# A nanobody against an AbiEii/AbiGii family nucleotidyl transferase

The surface covered by this nanobody was largely helical, with a hydrophobic patch, a few charged side chains and loops at its edges. It belonged to a nucleotidyl transferase of the AbiEii/AbiGii toxin family from Actinomycetes.

Target sequence: MQAAEKLHAYSRTYEGGRVSSRAKDLVDLALIAHLFTLDADQLRRAIEDEFAARATHKKPQHLPPSPEQWREPFGQLAAAVGLDRDLDVGRGAAAAMFDPILKHQIQAGTWSPETQQWTNITTS

Starting nanobody: EVQLVESGGGLVQAGESLRLSCAASGSTSEIEFGGWYRQPPGKQREGVAAIIIEDSILYAESVKGRFAISKANAKNTVYLQMNSLRPEDTAVYYCKVLVQRLNYWGQGTQVTVSS

Folding the sequences together gives this model.
């Protein structure tokens, strides 16, 4: 599942990546949040499977913060794909989608890209 | 003014293929974002596939491995190749493009997949 793969890439802590490449990982997560309907159970299982299969780092308990140095490259990349240029808005969109899953706040539900909310939820 | 012309829809049997086209007329600028959305009967519109400048590509999980999005910059056209079609793929398909930082929507094309 692309959402799980890109979360795994975004949450890496190793030093080898370029700042522009790292900011693009967040743009991709924000795009997923704006494009696709997702199932909460399917997303949770896909995240668990991805981090088990690629155990380079631990599954995070919340979307990791975006370093301030990403602000300029994120703004350029986001604008190029029609997203809000504000780093905090982009991270906020990705976090609204992932955090309820990562924090085990919901068991079931459907992500709505139109409303930017989990709908028809069953809480944990 | 940019106008989108969608084509390639129709009625097909399960397992067959269709190719949707979305031509952006009235602009010489590169398509920055191209996307396909669909609205199944009685359901909300959902994203299907997106292609971004530098050929970054995203798919909905339900179509991954069966559908392929592409673009032809010389024609300002976005394509959706739909293989191994299923009755669940029945929907009105909409194209969306971003050109010169403006979003444009097609009027939709019907795809019907019978079993």

All structures were predicted, and each binding outcome came from a computed assessment of the interface rather than a measurement. Residues are numbered sequentially along each chain, not by an antibody scheme.

In the starting design, which served as the first lead, CDR2 lay against target Gln2, Lys6, Lys24, Leu31, Ile32, Phe36 and Val81. The framework met target Met1, Leu35 and Phe36, and CDR3 reached Val81.

## F33M

This CDR1 mutant was predicted to bind about as well as the starting design. Binder Phe33 had only grazed target Leu35 and Val81, whereas methionine packed against both and against Leu31. Binder Ile52 lost its own contact with Leu31, so the gain and loss may have cancelled. Phe33 was kept.

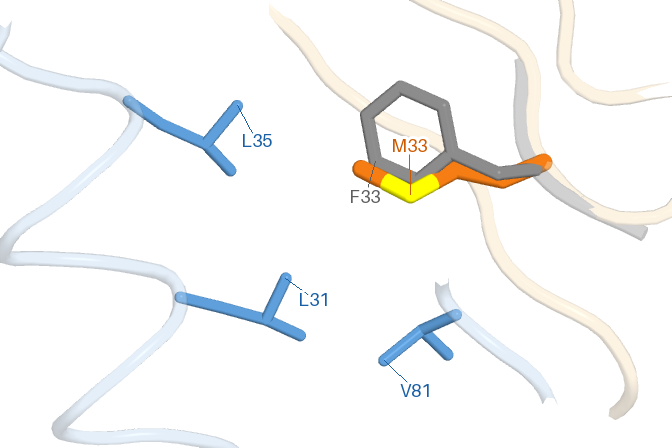
F33M beside target Leu31, Leu35 and Val81, with the old side chain in gray, the new one in orange and target residues in blue. Only one of the repeated predictions is pictured each time, with dashes for its possible hydrogen bonds; only those that persist from model to model count as bonds in the text.

## L58V

Valine at this CDR2 position was predicted to impair binding. Binder Leu58 had rested against target Lys6, Leu31, Ile32 and Phe36. Valine kept Lys6 and Phe36 and added Gln2, but was apparently too short to reach the hydrophobic pair Leu31 and Ile32.

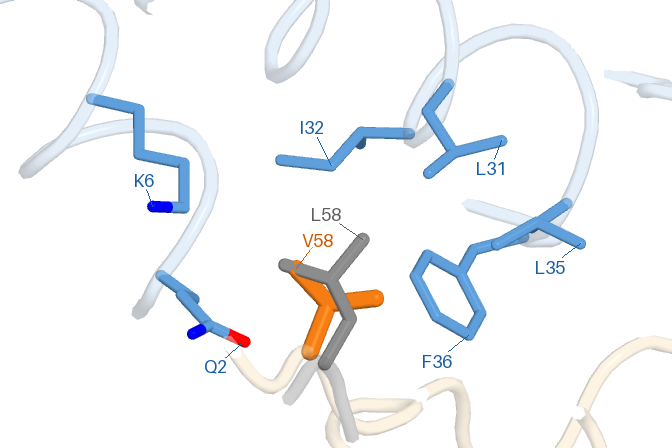
L58V with target Gln2, Lys6, Leu31, Ile32 and Phe36.

## L58E

The glutamate mutant was predicted to bind far more weakly than the current lead. The nanobody could not be placed reliably, so no new contacts could be read. A plausible cause was the cost of burying a carboxylate where leucine had covered target Leu31, Ile32 and Phe36.

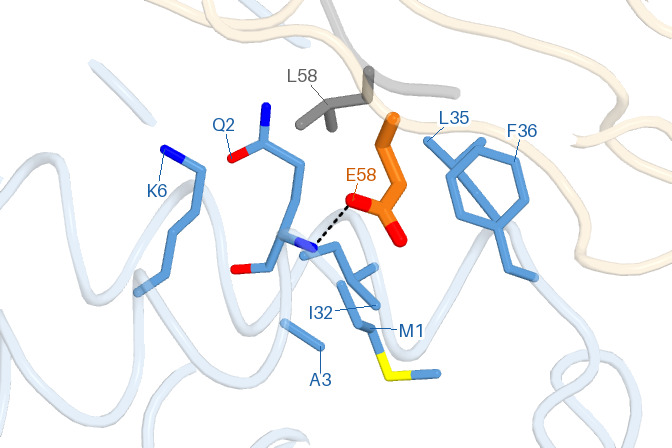
L58E with target Gln2, Lys6, Ile32, Leu35 and Phe36.

## L58S

Serine was predicted to impair binding severely. This model also had no dependable binding geometry. A small polar side chain presumably could not replace the nonpolar surface that binder Leu58 had offered the target.

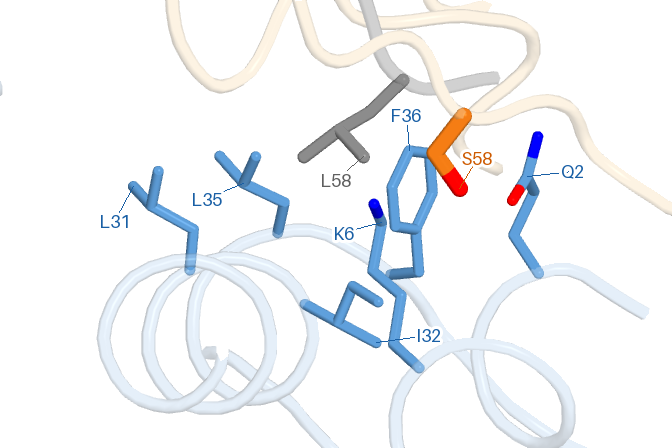
L58S with target Lys6, Leu31, Ile32 and Phe36.

## E32M

Predicted binding was essentially unchanged by this CDR1 replacement. Binder Glu32 had brushed target Ala80, and methionine settled against it more fully. Extra packing on one small side chain seemed to be worth little, and the starting design remained the current lead.

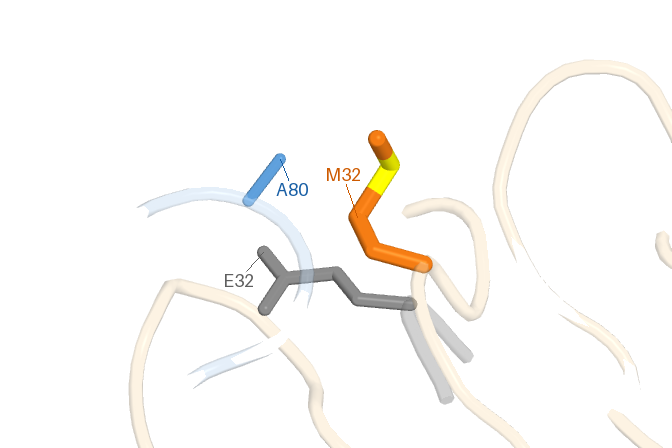
E32M beside target Ala80.

## L58D

With aspartate at position 58, the nanobody was predicted to bind much more weakly. Its placement was too uncertain to assign contacts. Aspartate branches much as leucine does but is charged, and nearby target Lys6 apparently could not compensate for putting that charge on a hydrophobic patch.

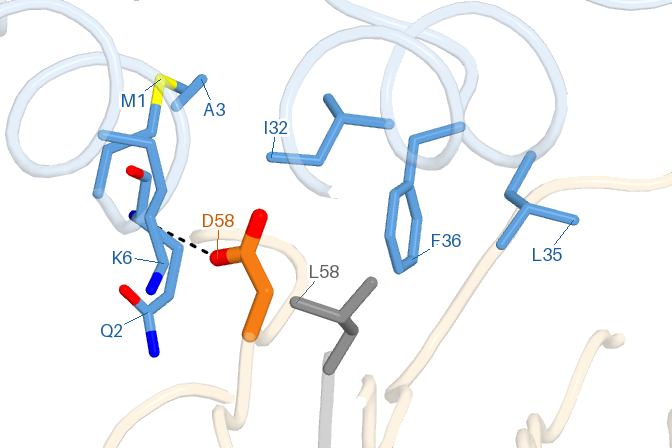
L58D with target Gln2, Lys6, Ile32, Leu35 and Phe36.

## L58I

The isoleucine mutant was predicted to bind more weakly. It retained target Ile32 and Phe36 but lost Lys6 and Leu31. Because isoleucine matches leucine in size and branches closer to the backbone, the result suggested that shape mattered as well as hydrophobicity. Leu58 stayed in the current lead.

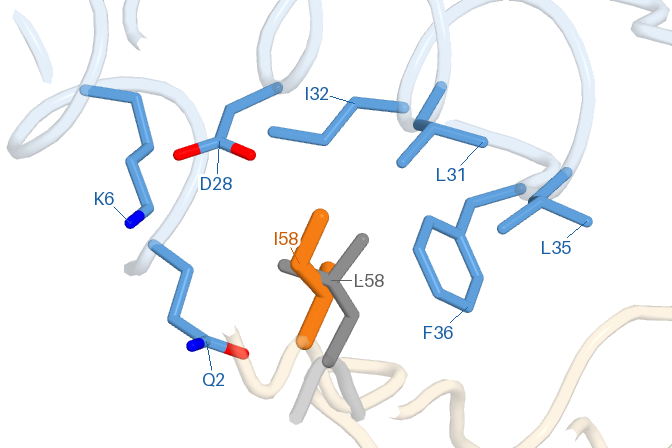
L58I with target Lys6, Leu31, Ile32 and Phe36.

## S56E

This CDR2 replacement was predicted to improve binding greatly. Binder Ser56 had made a hydrogen bond to target Lys24, while glutamate formed salt bridges with both Lys6 and Lys24. It also came close to the like charge of target Asp28, but attraction to the lysines appeared to dominate.

Elsewhere, binder Gln44 and Glu46 gained hydrogen bonds to target Ser112 and Thr37, respectively. Binder Ala50 met target Leu35, while binder Leu58 lost target Leu31. The mutant became the current lead.

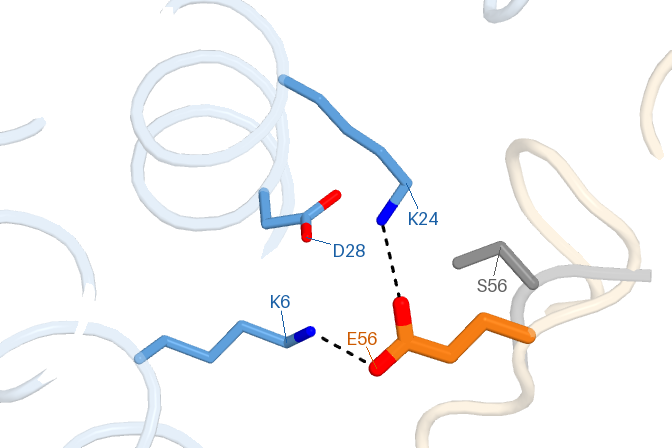
S56E among target Lys6, Lys24 and Asp28.

## Y59L

Leucine at this CDR2 position left predicted binding about level with the current lead. Both residues hydrogen bonded to target Gln2 through the backbone, which probably explained the tolerance. Binder Ile52 and Leu58 gained packing on target Val81 and Leu31, respectively, while binder Ile53 and Glu54 lost target Lys24. Tyr59 was kept.

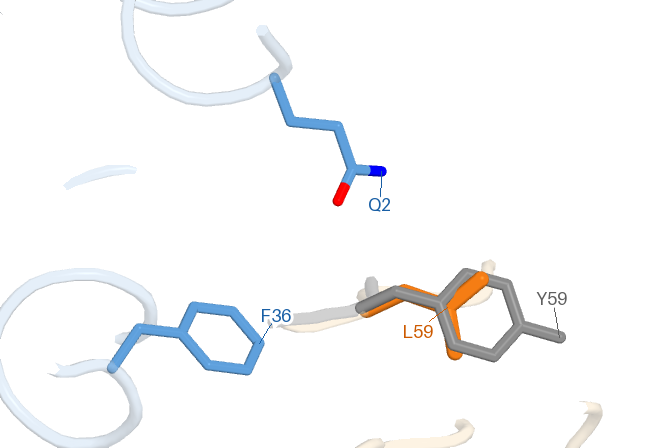
Y59L near target Gln2 and Phe36.

## E54M

The mutant was predicted to bind neither more tightly nor more weakly. Binder Glu54 in CDR2 had leaned against target Lys24, and methionine found no consistent partner. That contact therefore seemed dispensable, though the replacement was not carried forward.

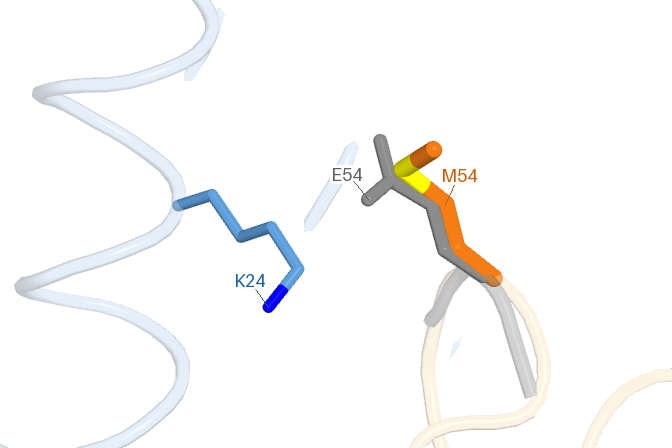
E54M near target Lys24.

## R101E

Reversing this CDR3 charge made no appreciable difference to predicted binding. Binder Arg101 had sat near the like charge of target Arg85, whereas glutamate only skimmed Arg85 and Ala79. No salt bridge formed, and the original repulsion may have been weak. Arg101 remained.

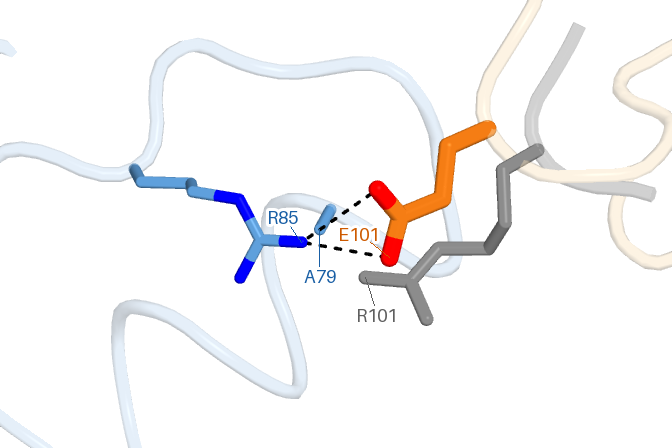
R101E near target Ala79 and Arg85.

## L58F

The phenylalanine mutant was predicted to bind more tightly. In the current lead, binder Leu58 had packed only against target Phe36. The ring kept that contact and reached Gln2, Asp28, Leu31 and Ile32, suggesting that a larger nonpolar side chain filled the site better.

Binder Ile52 gained target Val81, while binder Ile53 lost target Lys24, Leu77 and Val81. L58F joined S56E in the current lead.

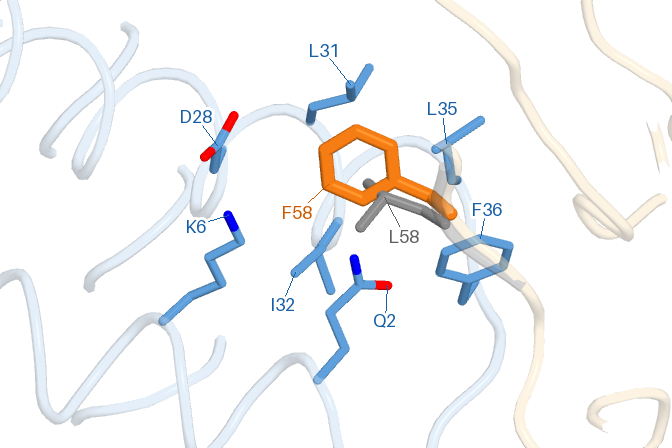
L58F with target Gln2, Asp28, Leu31, Ile32 and Phe36.

## E56I

Isoleucine at position 56 was predicted to impair binding sharply. The salt bridges to target Lys6 and Lys24 gave way to a glancing contact with Lys24, and binder Glu46 lost its hydrogen bond to target Thr37. Together with the serine comparison, this pointed to negative charge as the useful property here. Glu56 was retained.

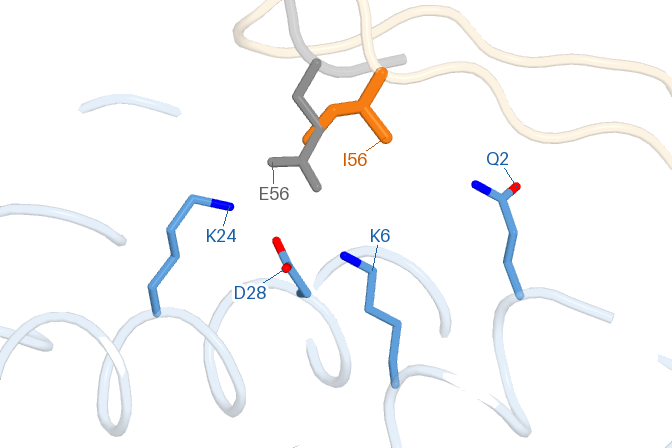
E56I with target Gln2, Lys6, Lys24 and Asp28.

## L98V

Shortening this CDR3 side chain was predicted to improve binding. Binder Leu98 had covered target Ala80, Val81 and Gly82, while valine kept only Ala80. However, binder Glu32 and Arg101 gained packing against Ala80, and binder Gln44 against target Glu114.

The residue's own contacts did not explain the gain, but its smaller size may have let other parts of the nanobody settle closer. L98V was added to the current lead.

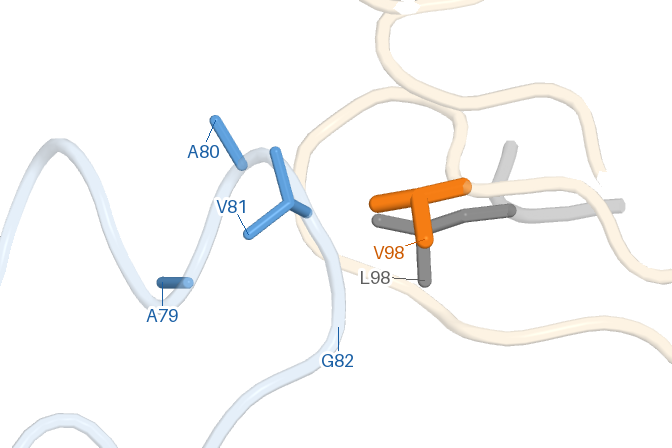
L98V beside target Ala79, Ala80, Val81 and Gly82.

## Y59H

Predicted binding held steady with histidine at position 59. Like tyrosine, it made only faint contact with target Gln2 and Phe36. As with Y59L, the side chain appeared to contribute little, and Tyr59 stayed.

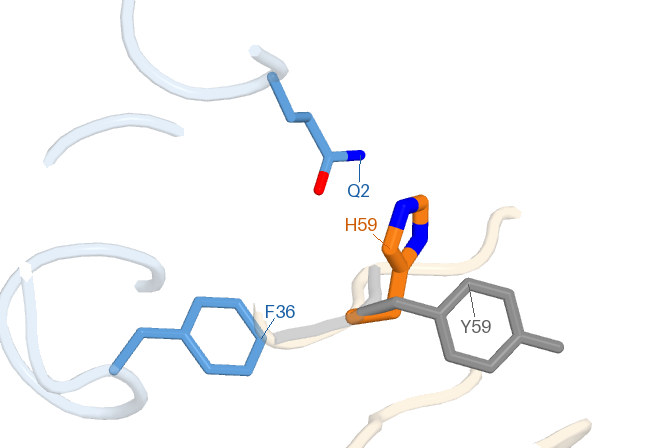
Y59H near target Gln2 and Phe36.

## R101S

The serine mutant was predicted to bind about as tightly as the current lead. Binder Arg101 had packed against target Ala79 and Ala80, and serine retained only Ala79. The long side chain seemed unnecessary, but the replacement offered no advantage and was not adopted.

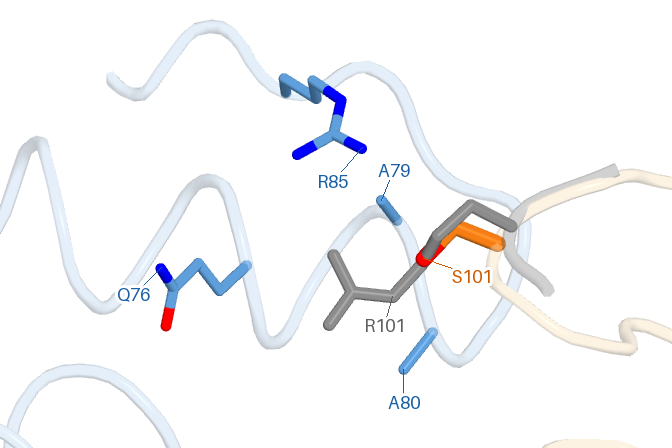
R101S with target Gln76, Ala79, Ala80 and Arg85.

## The final design: S56E, L58F and L98V

The best design carried these three replacements. It was predicted to bind far more tightly than the starting nanobody, and its interface was modelled with confidence.

Final nanobody: EVQLVESGGGLVQAGESLRLSCAASGSTSEIEFGGWYRQPPGKQREGVAAIIIEDEIFYAESVKGRFAISKANAKNTVYLQMNSLRPEDTAVYYCKVVVQRLNYWGQGTQVTVSS

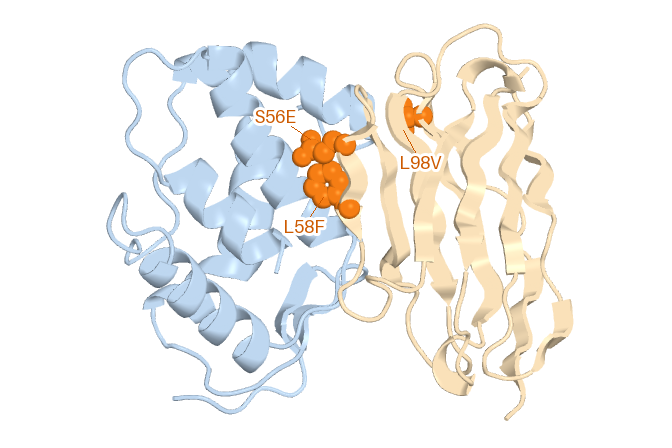
The final complex, with the target in pale blue, the binder in pale orange and the side chains changed by S56E, L58F and L98V as orange spheres.

## What the predictions favored

Two CDR2 positions mattered most among those tested. At binder position 56, the predictions favored a glutamate able to bridge target Lys6 and Lys24, with serine and isoleucine far behind. At position 58, they favored a large hydrophobic side chain, best supplied by phenylalanine, spanning target Leu31, Ile32 and Phe36. In CDR3, compact valine was preferred to leucine at position 98, beside target Ala80.

The framework supported these contacts, although it was never varied. Binder Tyr37 and the Gly47 backbone engaged target Leu35, binder Ala60 met target Phe36, and binder residues 44 to 46 hydrogen bonded to target Ser112, Glu114 and Thr37.

The replacements tried at binder positions 32, 33, 54, 59 and 101 changed predicted binding little, even when they added contacts. The predictions argued against beta-branched valine or isoleucine at position 58, and most strongly against acidic or small polar residues there and against losing the negative charge at position 56.